# Substitutions at the interface between a minibinder and PyrR

## The starting interface

The starting design was a 67-residue minibinder that lay against a strand of the bacterial bifunctional protein PyrR. All structures and effects reported here were predicted by a structural model and, though plausible, have not been tested experimentally.

Target sequence: MEDILTLKSKKVIAGERKMAGLLERLAESILKSHPHLEDLVLIGIRCGGIPVTNRLKEIFKKRLGLELPVGYLDITLYRDDWTRISQHPEIKKTEIPFSIEDKIILLVDDVLFTGRTVRAAMDALIDLGRPKKIELAVLVDRGGREFPIEPTFCAMKVKKVAPFDYVSVYFKELHGKDQICLESK

Starting binder sequence: SPGNERLRAVLRSRTVLGPEDDGAGVIEVEARIPVPGTDEPARRRMRRLRRLAERLIAATVARLAAV

Predicted structure:
């Protein structure tokens, strides 16, 4: 194992400025569908959805002077493969300090891949109440779907991503830099 | 020396696609090759591994450039 050739690769798709532009584009597409943000709440999927959610909240506050309700969702125990990820999965806190009844939930994540995370998130949300509608906003759609799930709003699509490649989004809040990369390990 | 048997040779490639902006378009590929020893069979294996790594790096750069 240690005596074999290994290969790692990284392509930078977007740096800080382009990533900021993608976030503005995502916010603009949401505003075209919801010009007054009426009944809209933001729910970020931990962990990568958190900084996207918080930045979207700030963009809407700056543009419209509106403070949207924001929640965060942990989906670890709702995944159908959580036992393969870890023998001792780390459960993070779900924080949704408002009722979702009759709200339009904008579910937010950084990257859409197989759809397994989104399926788990929808399952978790249904346990909390009956929303009027669930919509999905992602910064990056990398393809590779295993469920029939598509984003409602998407800032960037990356095509021809090999199964062994990862699309990674780095945020200053979590990683000390803003960057979107295509990586393999 | 025994420590050298666990060392890895590292080949790196850095390619910049188009105008550099925020680092976008930078492709970096790193191959790590085990260093098997200092005798002639080990040196021949190292040369083969190096050639393989160079081909894999070039192929990886080409693949990522198309994404």
């Amino acid at each position: 194992m240690e005596d074999i050739l290994t290969l790692k690769s990284k392509k930078v798709i977007a740096g800080e400025r382009k990533m900021a532009g993608l976030l503005e584009r995502l916010a603009e597409s949401i505003l075209k569908s919801h010009p007054h943000l009426e009944d809209l709440v933001l729910i970020g999927i931990r962990c990568g959805g958190i900084p996207v959610t918080n930045r979207l909240k700030e963009i809407f506050k700056k543009r419209l002077g509106l403070e949207l309700p924001v929640g965060y969702l942990d989906i670890t125990l709702y995944r159908d493969d959580w036992t393969r990820i870890s023998q001792h999965p780390e459960i993070k806190k779900t924080e949704i300090p408002f009722s979702i009844e009759d709200k339009i939930i904008l579910l937010v994540d950084d990257v859409l891949f197989t759809g397994r995370t989104v399926r788990a998130a929808m399952d978790a949300l249904i346990d909390l109440g009956r929303p009027k509608k669930i919509e999905l906003a992602v910064l990056v759609d990398r393809g590779g779907r295993e469920f029939p799930i598509e984003p409602t709003f998407c800032a960037m699509k990356v095509k021809k991503v090999a199964p062994f490649d990862y699309v990674s989004v780095y945020f200053k809040e979590l990683h000390g830099k803003d960057q979107i990369c295509l990586e393999s390990k | 020396s025994p420590g050298n048997e666990r060392l890895r040779a590292v080949l790196r490639s850095r390619t910049v696609l188009g105008p550099e902006d925020d680092g976008a378009g930078v492709i970096e590929v790193e191959a790590r090759i085990p260093v098997p020893g200092t005798d002639e069979p080990a040196r021949r294996r190292m040369r083969r591994l190096r050639r393989l790594a160079e081909r894999l790096i070039a192929a990886t750069v080409a693949r990522l450039a198309a994404v």

The binder's second strand paired with the target through backbone hydrogen bonds, joining Gly25 and Val26 to target Val12, Glu28 to target Lys10, and Arg32 to target Thr6. In the preceding loop, Asp22 bonded to the backbone of target Glu16, Arg17 and Lys18. The binder's helix ran alongside, placing Leu52 against target Leu5, Thr60 against target Leu7, and Arg63 in a salt bridge with target Asp165. Each mutant was compared with the parent sequence, meaning the best design at that point.

## The paired strand and its flanks

Substituting binder glycine 25 to valine made predicted affinity much lower. Glycine had bonded to the backbone of target Val12, whereas the mutant could not be placed reliably on the target. Glycine adopts conformations and fits spaces that a branched side chain cannot, so valine may have distorted the start of the paired strand.

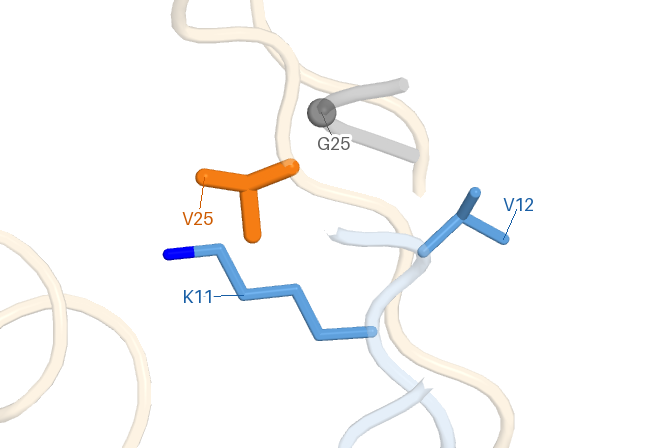
Glycine 25 (gray) to valine (orange), with the mutant laid onto the parent's pose beside target Lys11 and Val12 (blue). Only one of the repeated predictions is pictured each time, with dashes for its possible hydrogen bonds; only those that persist from model to model count as bonds in the text.

Changing binder arginine 8 to glutamate left predicted affinity about the same. From the first strand, arginine had donated a hydrogen bond to the backbone of target Ile4. Glutamate made no lasting contact, while binder Ala53 came to rest against target Leu5. The arginine's bond thus appeared dispensable, but the parent sequence was retained.

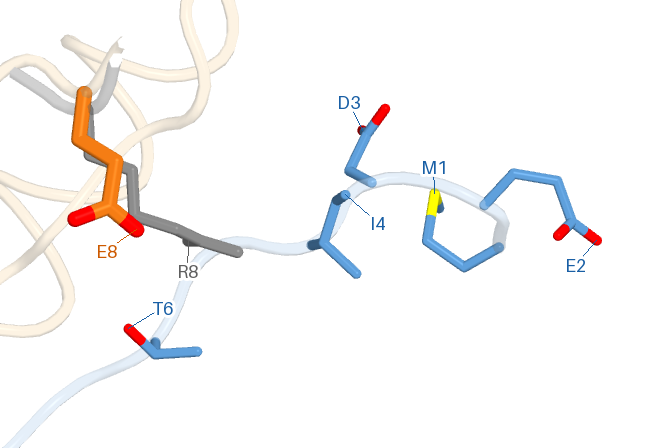
Arginine 8 to glutamate, shown with target Met1, Glu2, Asp3, Ile4 and Thr6.

In the binder's helix, isoleucine 57 to tyrosine had a strongly negative predicted effect. Isoleucine had only grazed target Leu7, yet the mutant had no dependable binding pose. So slight a contact did not explain the loss; the larger ring may have disturbed the way the helix sat against the binder's own strands.

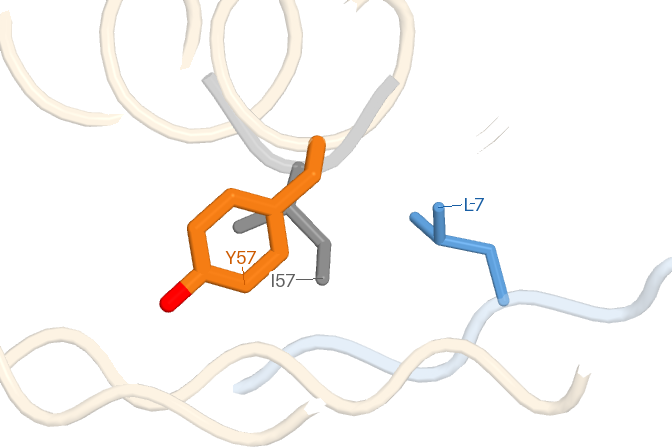
Isoleucine 57 to tyrosine, shown with target Leu7.

Binder leucine 52 to phenylalanine, in the same helix, was predicted to be neutral and was not kept. Both side chains rested against target Leu5, suggesting that this hydrophobic contact accepted an aromatic ring without benefiting from it.

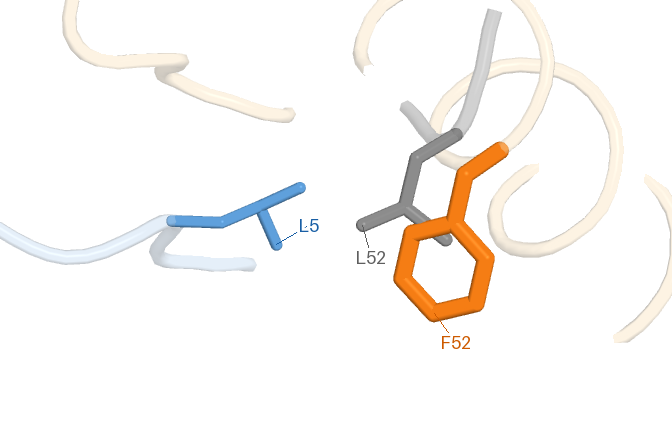
Leucine 52 to phenylalanine, shown with target Leu5.

Predicted affinity hardly moved on changing binder arginine 32 to methionine, and the parent sequence stood. Either residue paired with target Thr6 through the backbone, an interaction that apparently did not need a positive side chain.

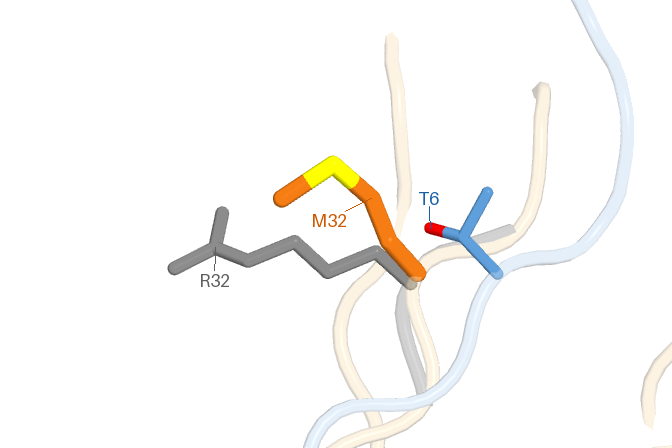
Arginine 32 to methionine, shown with target Thr6.

## Around the ends of the paired strand

Binder alanine 24 to aspartate, in the loop before the second strand, had no appreciable predicted effect. Alanine had brushed target Val12 and Ile13, whereas aspartate lay against target Ala14 and bonded to the backbone of target Gly15. Binder Asp22, however, lost its bond to target Lys18. The gain and loss may have cancelled, and the substitution was set aside.

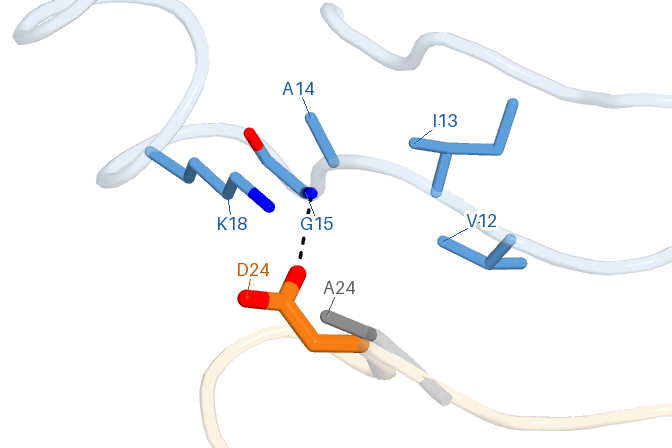
Alanine 24 to aspartate, shown with target Val12, Ile13, Ala14, Gly15 and Lys18.

At the strand's far end, binder proline 36 to alanine was expected to enhance affinity. Proline had made no persistent contact, but the alanine backbone formed a hydrogen bond to target Asp3. Proline lacks an amide hydrogen and restricts the chain, so its removal probably freed the backbone for this bond. Elsewhere, binder Ala53 met target Leu5, and binder Arg8 lost its bond to target Ile4. This mutant became the parent sequence.

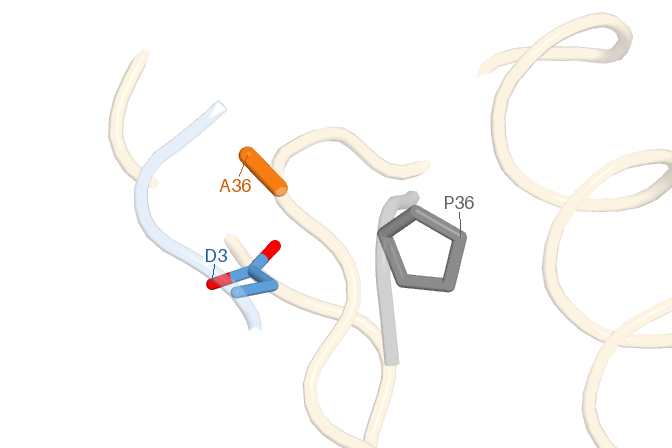
Proline 36 to alanine, shown with target Asp3.

Substituting the new binder alanine 36 to lysine gave about the same predicted affinity. The backbone bond to target Asp3 persisted, and lysine formed no salt bridge despite the acidic target residues nearby. Alanine was retained.

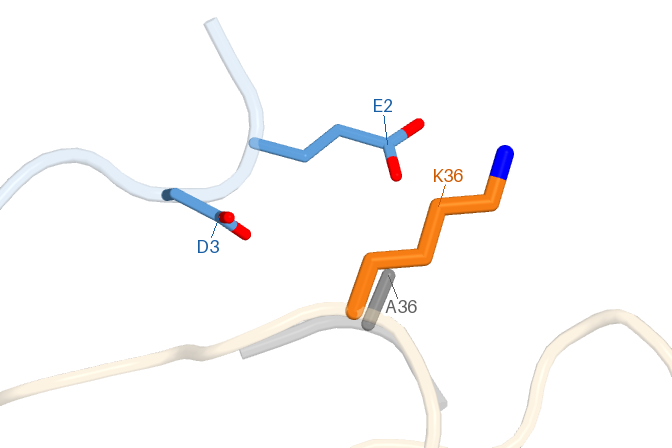
Alanine 36 to lysine, shown with target Glu2 and Asp3.

## The helix and the first strand

Binder arginine 63 to methionine was expected to reduce affinity sharply. The salt bridge from the helix to target Asp165 disappeared, and the uncharged methionine found no stable partner. Farther away, binder Ile33 lost its contact with target Leu5 and binder Ala36 its bond to target Asp3, suggesting that the salt bridge helped to seat the whole binder.

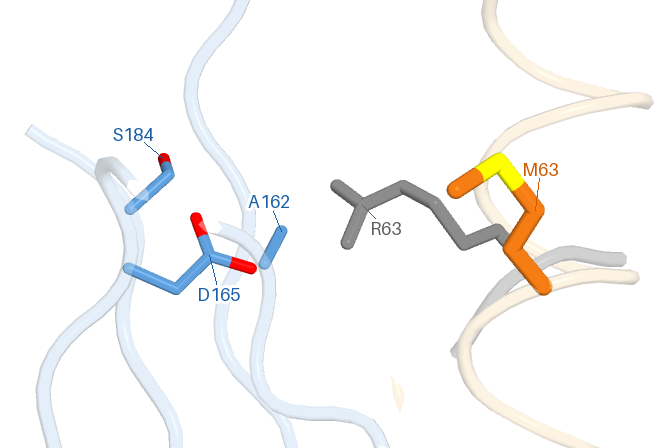
Arginine 63 to methionine, shown with target Ala162, Asp165 and Ser184.

For binder threonine 60 to methionine, the predicted effect was negative. Threonine had sat against target Leu7; methionine lay against target Ser9 instead, while binder Leu56 took up contact with that leucine. Moving from a compact contact with a hydrophobic residue to a long, flexible side chain beside a polar one may have made a poorer fit.

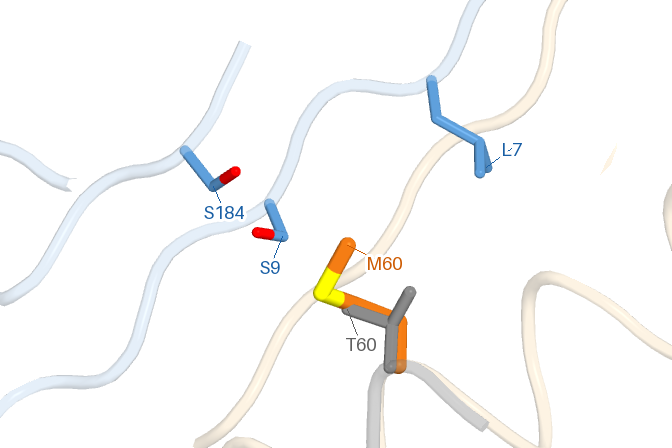
Threonine 60 to methionine, shown with target Leu7, Ser9 and Ser184.

In the first strand, binder leucine 17 to arginine gave lower predicted affinity. Leucine had lightly touched target Lys11, and its replacement held no regular contact. The salt bridge between binder Asp21 and target Arg17 was lost, as were the contacts of binder Ile33 with target Leu5 and binder Ala36 with target Asp3. Added positive charge near a basic stretch of the target may have shifted the binder.

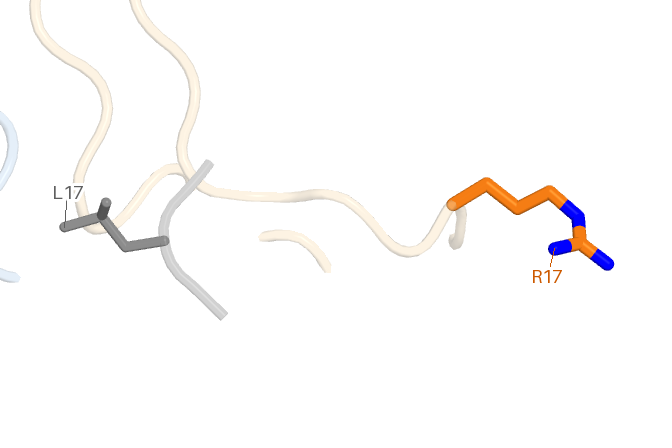
Leucine 17 to arginine, with the parent binder laid onto the mutant's pose and no target residue near enough to be drawn.

Predicted affinity was also lower after changing binder arginine 63 to glutamine. Glutamine did not maintain contact with target Asp165, and binder Ile33 and Ala36 again lost their contacts. The penalty was milder than with methionine, but neither neutral residue replaced arginine, which pointed to a need for its charge. None of these helix or first-strand substitutions was carried forward.

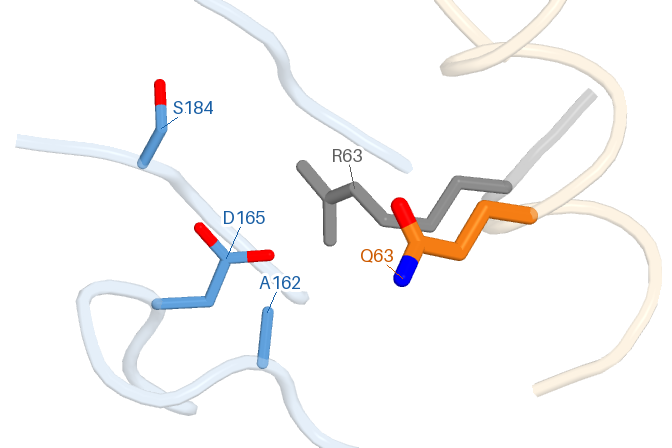
Arginine 63 to glutamine, shown with target Ala162, Asp165 and Ser184.

## Along the second strand

Binder alanine 36 to tyrosine left predicted affinity essentially unchanged, so alanine stayed. Tyrosine kept the backbone bond to target Asp3. With small, charged and aromatic residues all faring alike, the earlier gain at this position most likely came from removing proline.

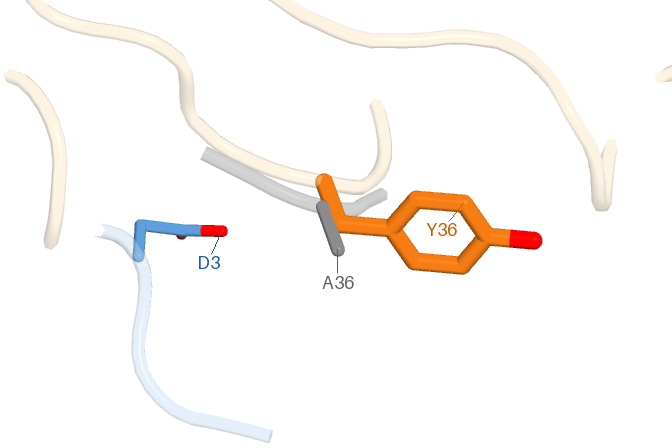
Alanine 36 to tyrosine, shown with target Asp3.

With binder proline 34 to serine, predicted affinity was higher. Proline had rested against target Ile4, whereas serine joined it through a hydrogen bond between the backbones, extending the strand pairing. Binder Arg6 also gained a bond to the backbone of target Glu2, and binder Ala36 met target Met1, although binder Ala53 parted from target Leu5. The restored amide hydrogen was the likely cause, but no other replacement was tried here. This mutant became the parent sequence.

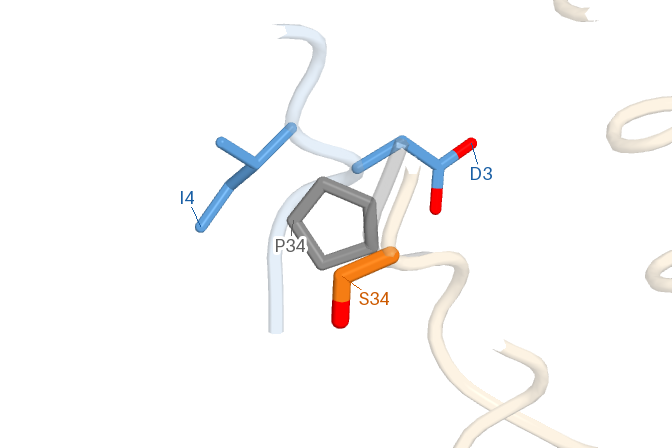
Proline 34 to serine, shown with target Asp3 and Ile4.

The predicted effect of binder valine 26 to isoleucine was negligible, and the substitution was not adopted. Both of these branched residues suit a strand, and both bonded to the backbone of target Val12. Binder Asp22 lost its packing contact with target Glu16 at no evident cost.

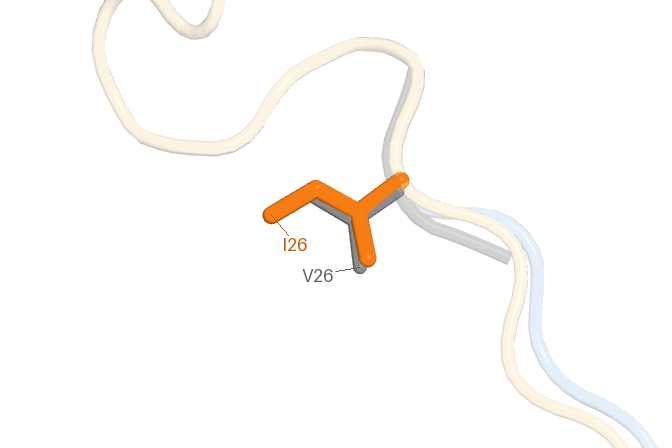
Valine 26 to isoleucine, with no target residue near enough to be drawn.

## The interface as a whole

The best design combined proline 34 to serine with proline 36 to alanine, and its predicted affinity was much higher than that of the starting design.

Final binder sequence: SPGNERLRAVLRSRTVLGPEDDGAGVIEVEARISVAGTDEPARRRMRRLRRLAERLIAATVARLAAV

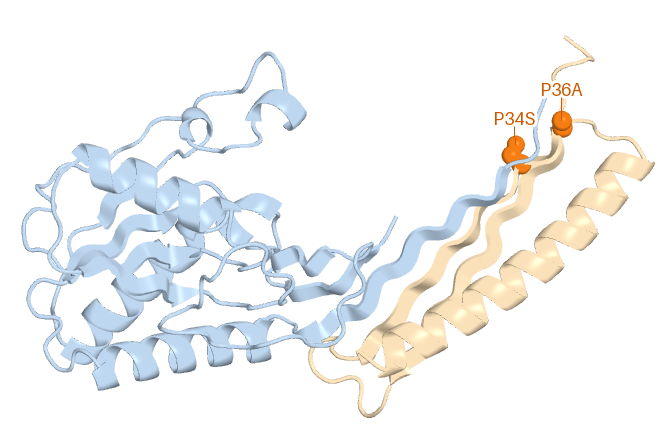
The final complex, with the target in pale blue, the binder in pale orange and the substituted side chains, Ser34 and Ala36, as orange spheres.

The predictions favored a binder whose second strand paired with the target from Val12 back to Ile4 and continued with a backbone bond to target Asp3. Binder positions 34 and 36 were best kept free of proline, while side-chain identity mattered little among the residues tried at 26, 32 and 36. In the helix, the favored residues were a positively charged arginine at 63 facing target Asp165, a compact threonine at 60 against target Leu7, and a hydrophobic leucine or phenylalanine at 52 against target Leu5. Binder Asp22, Ile27, Val29 and Leu64 also contacted the target in both the starting and final models, but were never varied.

The predictions argued against replacing binder Gly25 with a branched residue, introducing a bulky ring at 57 or a long side chain at 60, adding positive charge at 17, and removing it at 63.